Minibinder mutations against a Bacillaceae Rieske domain-containing protein

The target is a Rieske domain-containing protein from Bacillaceae.

Target sequence: MSEMKKLGNIKDLIEGELFTYFVDNSSIAVTKIGESVFAIENLCSHAKCNLDEGLIEEETVVCPCHGAVFDLHTGDPLNPPATKPIKIFQVSISGEELYIKL

Starting binder sequence: GEEEREALRADAKEELPDYISPEDADAAMDAMGSDSEEVLVEAHRVLVRAFRRSGMTARKWELLRRLRDLYKSRILAARRAQ

This is the structural model for those sequences.
């Protein structure tokens, strides 16, 4: 069930920007914040909006449709209108290569 | 480029909160023209925070999208210059 999937090179990421990868029928948004890399499902739990079109503020993502905010560490919603968490994924770095565990 | 940055500067200043002085707004927009990735990251962070603190509107989301496009373009340009 759980297996590592190669995403790409960490040098392709831009600080505070979400990049979308398609892995095993999942749309996954990935960002780099300082030394940390975060991966989340790209779909907002409140509405059918793509989180990669939102913005990163500190270690949160803000959905562009209704302003729902999610914690990048846990996926938990931090404000209404969202009440359900988004799925987060574990990312590992080997050299400059990024891997994700689905 | 410079044209996108100047257009964004004018529009952004209309939407920035009163507690952001015109000088501070201009400094951040000037920094978006930098060849330094570190300077670009900080300038982008400052502008995003300024827009975010005053509440979000459809207009501010449009400006943030334009800022995002400028930021990504500038980062890539800075990397090529290195």
């Amino acid at each position: 069930m759980s297996e590592m999937k190669k995403l790409g090179n960490i040098k392709d990421l831009i600080e505070g920007e979400l990049f979308t990868y398609f892995v095993d029928n999942s749309s996954i948004a990935v960002t780099k914040i300082g030394e940390s890399v975060f991966a989340i499902e790209n779909l907002c739990s409140h509405a059918k909006c793509n989180l990669d079109e939102g913005l990163i503020e500190e270690e949160t993502v803000v959905c562009p449709c209704h302003g729902a905010v999610f914690d990048l560490h846990t996926g938990d919603p931090l404000n209404p209108p969202a009440t359900k968490p988004i799925k987060i994924f574990q990312v590992s770095i080997s050299g400059e290569e990024l891997y994700i565990k689905l | 480029g410079e044209e996108e940055r100047e257009a964004l500067r004018a529009d952004a200043k209309e939407e920035l909160p009163d507690y952001i002085s015109p000088e501070d707004a201009d400094a951040a927009m000037d920094a978006m023209g930098s060849d330094s990735e570190e300077v670009l990251v900080e300038a982008h962070r400052v502008l995003v925070r300024a827009f975010r603190r005053s509440g979000m509107t459809a207009r501010k989301w449009e400006l943030l999208r334009r800022l995002r496009d400028l930021y990504k373009s500038r980062i890539l340009a800075a990397r090529r210059a290195q």

All structures and effects on binding described here come from computation rather than measurement.

Trial 1 makes V39P in the binder's third helix, where V39 has no consistent contact with the target. The variant comes out far behind the starting design in the prediction. It cannot be placed reliably on the target. Proline lacks a backbone amide hydrogen and may distort the helix, which could matter even away from the interface.

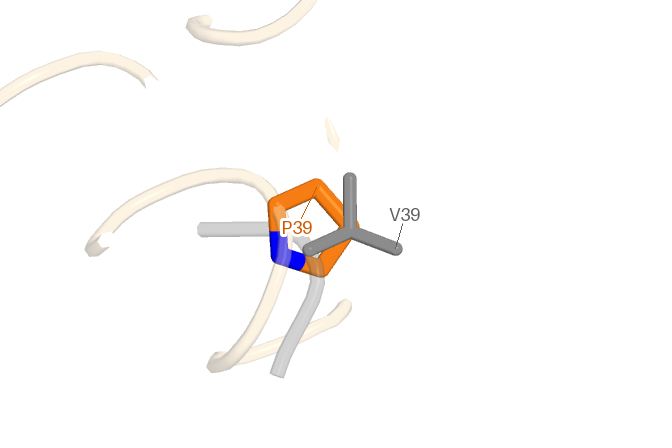
V39P, with no target residue near enough to draw; close-ups show the old side chain in gray, the new one in orange and target residues in blue. Each close-up shows one of several predicted models, with close polar atoms joined by dashes; the text counts only contacts that most of the models share.

Trial 2 is R49K, at a helix 3 arginine that forms a salt bridge with target E58. In the prediction, this falls far behind the starting design. No dependable binding arrangement emerges. Lysine keeps the charge, so arginine's longer reach or broader hydrogen-bonding group may be what counts.

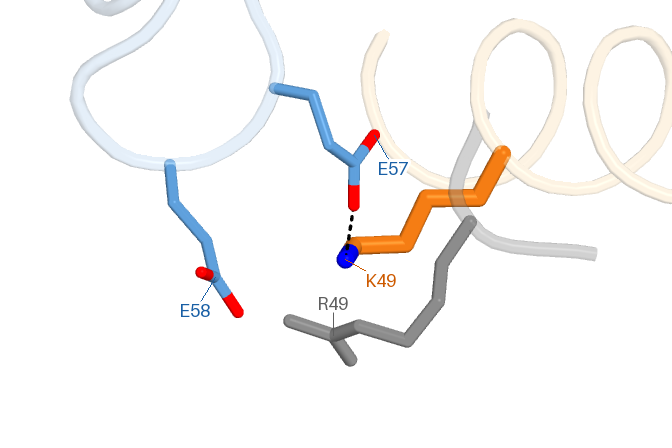
R49K with target E57 and E58.

Trial 3, R45N, replaces a helix 3 arginine that only grazes target E15. The prediction puts it far behind the starting design. Its position on the target is uncertain. So light a contact hardly explains this, though losing a positive charge beside an acidic surface may contribute, as may asparagine's poor fit in helices.

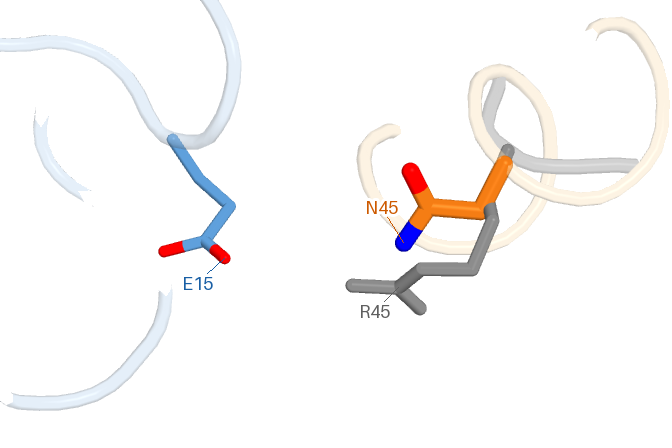
R45N near target E15, with the variant overlaid on the earlier design's pose.

Trial 4 introduces K72E in helix 4, where the lysine lies against target I14 and E17. This design comes out far behind in the prediction. The model finds no convincing way to dock it, plausibly because the new negative charge repels E17.

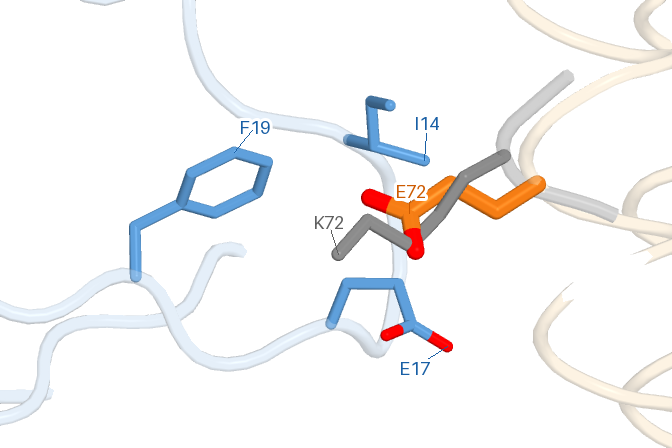
K72E with target I14, E17 and F19, superimposed on the earlier pose.

Trial 5 combines V41N/R52Y in helix 3. V41 touches target E15, while R52 rests against target E57 and V62 and forms a salt bridge with E57. The pair lands far behind the starting design in the prediction. No trustworthy complex results. Tyrosine cannot keep the salt bridge and asparagine makes a nonpolar contact polar, but either change could be responsible.

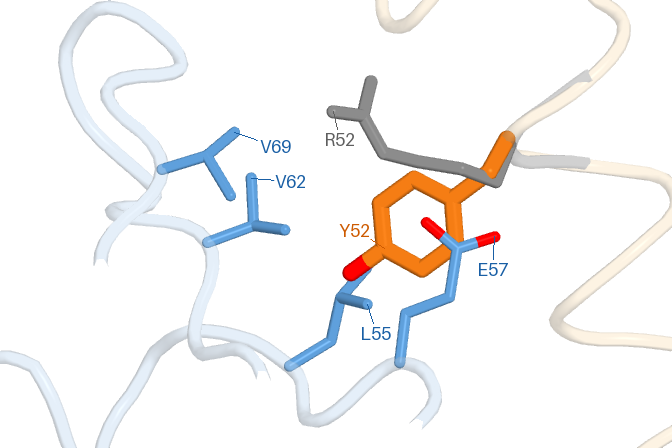
R52Y with target L55, E57, V62 and V69, overlaid on the earlier pose.

Trial 6 makes I75Y/R79L in helix 4. I75 contacts target I14, and R79 hydrogen-bonds to the backbone of target K11 and L13. Together they come out far behind in the prediction. The binder's placement becomes unreliable. Leucine's side chain cannot donate those hydrogen bonds and tyrosine may crowd I14, though their effects are not separated.

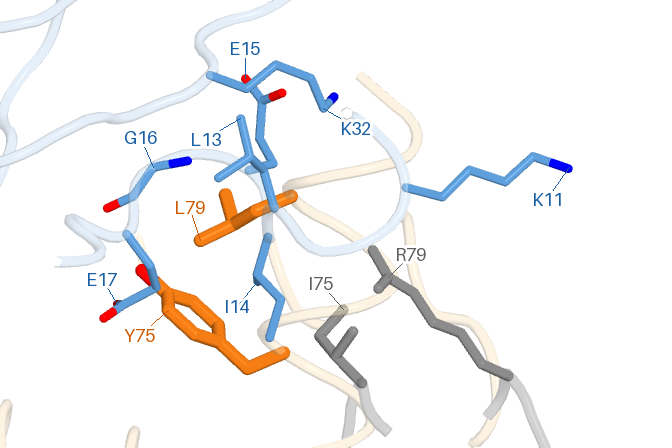
I75Y/R79L beside the target's K11 to E17 stretch and K32, superimposed on the earlier pose.

Trial 7 is W61F. This helix 4 tryptophan covers target G54, L55, V62, C63 and P64. The prediction leaves the variant far behind the starting design. It has no well-defined position on the target. Phenylalanine is still aromatic, but its smaller ring probably cannot span this broad, mostly nonpolar patch.

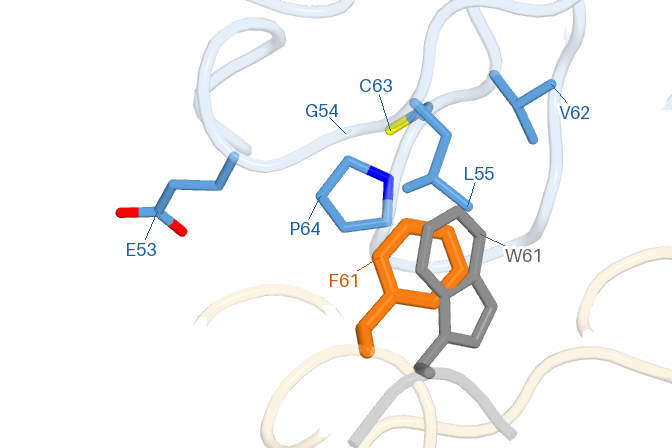
W61F with target E53, G54, L55, V62, C63 and P64.

Trial 8, E62S, changes a helix 4 glutamate with no regular target contact. It comes out far behind in the prediction, and the model cannot settle on a complex. The contacts do not explain why; serine may simply support the helix less well next to binder W61.

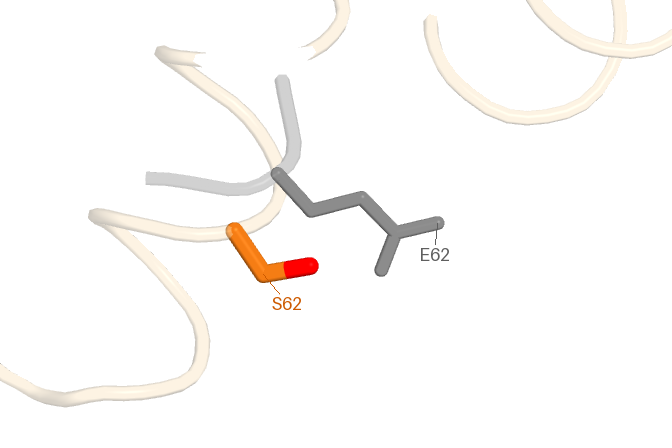
E62S, with no target residue close enough to show.

Trial 9 makes R68K in helix 4. The arginine lies against target E17, forms a salt bridge with it and hydrogen-bonds to the backbone of target D52. The variant comes out ahead in the prediction and becomes the best design so far. K68 keeps both interactions with E17 but bonds to the backbone of target G54 instead, and binder V48 now meets target L55. The shorter side chain may let the binder settle closer while preserving the charge pair.

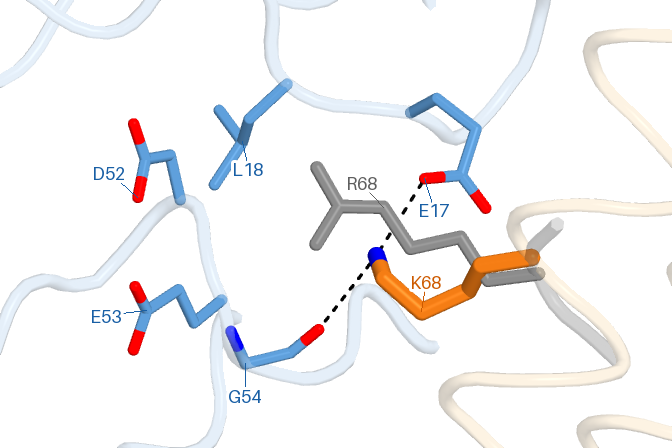
R68K with target E17, L18, D52, E53 and G54.

Trial 10 adds R49Y to the R68K design, replacing the arginine that pairs with target E58. In the prediction it comes out behind the best design so far. Y49 makes no lasting target contact. Binder K72 gains a hydrogen bond to the backbone of target L18 and a contact with target F19, and binder L76 reaches target I14. However, binder V41 and R45 lose their contact and salt bridge, respectively, with target E15, and binder R52 no longer rests against target E57. Together with R49K, this suggests that arginine helps hold helix 3 in place.

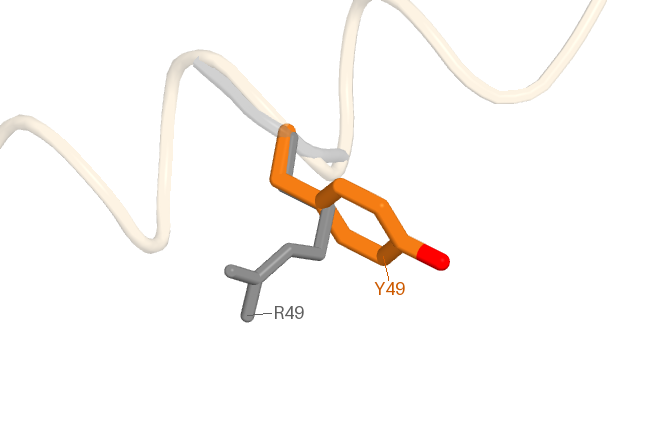
R49Y, with the old binder overlaid on the new pose and no target residue near enough to draw.

Trial 11 tests R79I, at the arginine that hydrogen-bonds to the backbone of target K11 and L13. The prediction places it far behind the best design so far. No credible docking is found. Isoleucine, like the leucine tried earlier, offers no side-chain donor, so those bonds probably anchor this end of helix 4.

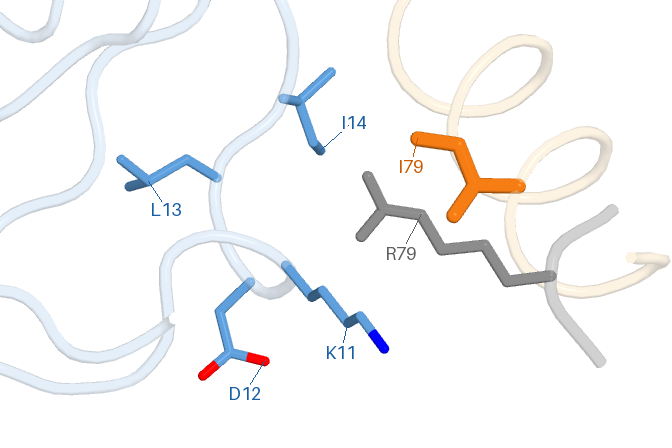
R79I with target K11, D12, L13 and I14.

Trial 12 is H44Y in helix 3, where the histidine hydrogen-bonds to target E17. This one comes out ahead in the prediction, making H44Y/R68K the best design so far. Y44 keeps a hydrogen bond to E17 and also lies against it. The larger ring probably adds contact surface while its hydroxyl serves the carboxylate.

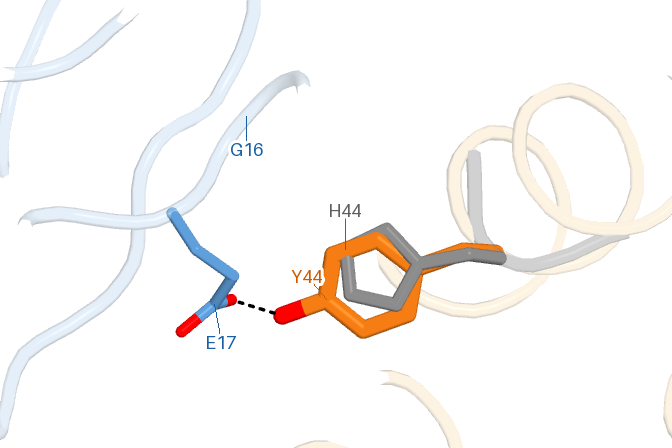
H44Y with target G16 and E17.

Trial 13 combines K68L/I75P in helix 4. K68 contacts and pairs with target E17 and bonds to the backbone of target G54, while I75 touches target I14. The combination falls far behind the best design so far in the prediction. Where it would sit is unclear. Leucine gives up the polar interactions and proline probably kinks the helix, and either could be enough.

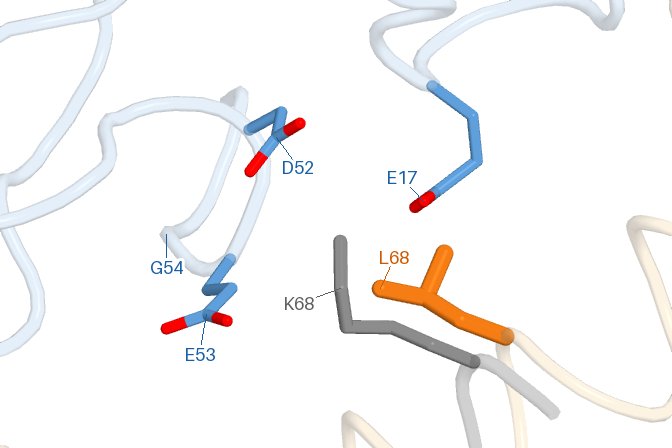
K68L with target E17, D52, E53 and G54, superimposed on the earlier pose.

Trial 14 makes L64W/K68Y in helix 4, changing a leucine that touches target L55 and the lysine that links target E17 and G54. The variant comes out far behind in the prediction. It yields no reliable complex. Bulky rings may overfill the interface, and tyrosine cannot form the salt bridge, but neither mutation is tested alone.

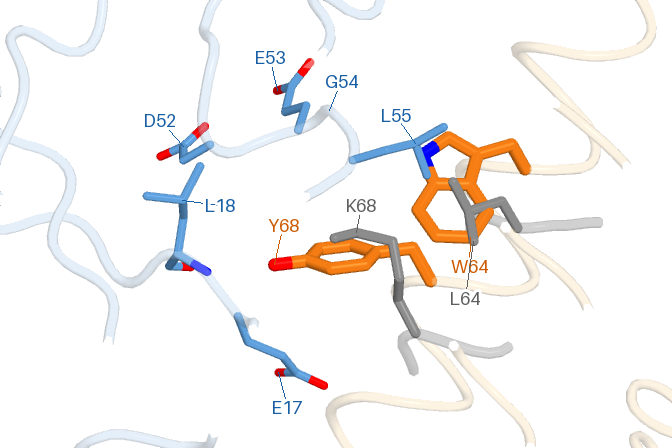
L64W/K68Y with target E17, L18, D52, E53, G54 and L55.

Trial 15 is W61M, at the tryptophan spread over target G54, L55 and V62 through P64. The prediction has it far behind the best design so far. M61 retains only the contact with P64. Given the phenylalanine result too, a nonpolar side chain seems insufficient here without tryptophan's breadth.

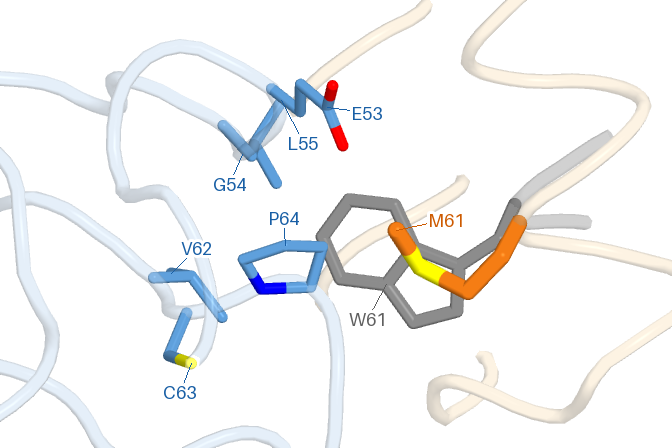
W61M with target E53, G54, L55, V62, C63 and P64.

Trial 16 pairs A10R in helix 1 with K60T in helix 4, and neither original residue contacts the target consistently. The pair comes out ahead in the prediction and is kept. Neither new residue makes a persistent contact, but binder L76 now touches target I14. The benefit may be indirect, through a small shift in the binder, and cannot be assigned to either mutation.

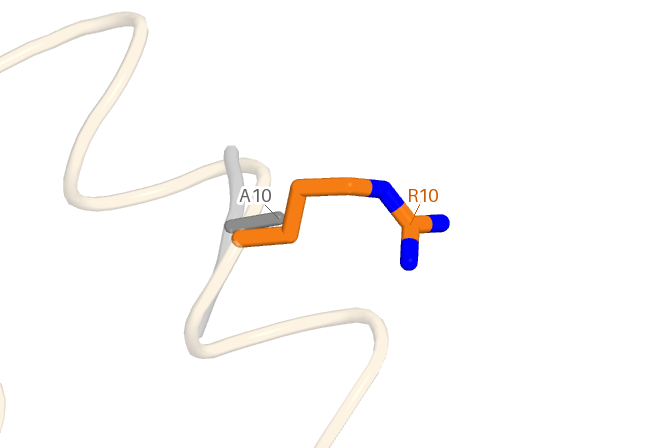
A10R, with no target residue close enough to show.

The best design overall is A10R/H44Y/K60T/R68K. It comes out far ahead of the starting design in the prediction, and its interface is modelled with confidence.

Final binder sequence: GEEEREALRRDAKEELPDYISPEDADAAMDAMGSDSEEVLVEAYRVLVRAFRRSGMTARTWELLRRLKDLYKSRILAARRAQ

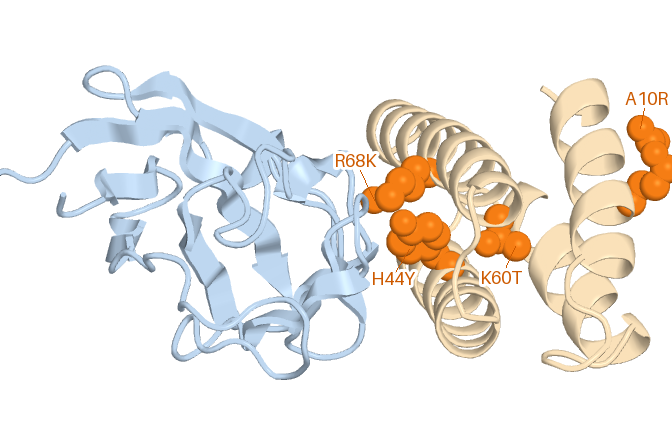
The final complex, with the target in pale blue, the binder in pale orange and side chains that differ from the start as orange spheres.

The predictions favor a binder that covers the target's nonpolar patches and meets its glutamates with positive or hydrogen-bonding side chains, using helices 3 and 4. Binder position 61 calls for tryptophan across target G54, L55 and V62 through P64, with binder V48, M56 and L64 adding nonpolar contact at L55. Target I14 is covered by binder Y71, K72, I75 and L76, and Y71 also bonds to the backbone of target E15.

Around target E17, the favored binder residues are tyrosine at 44 and lysine at 68 and 72. Binder R45 pairs with target E15 alongside the V41 contact, binder R52 pairs with target E57, and binder R79 supplies hydrogen bonds to the backbone of target K11 and L13. Arginine also fares best at binder position 49, although its salt bridge with target E58 is not among the final design's contacts.

The predictions argue against shrinking binder W61, placing a negative charge at 72 or making 79 nonpolar. Helix prolines and replacing K68 with an uncharged residue also look unfavorable, though that evidence comes partly or wholly from combined mutations. Even swaps that keep the charge, or that lie away from the target, can shift the prediction in either direction.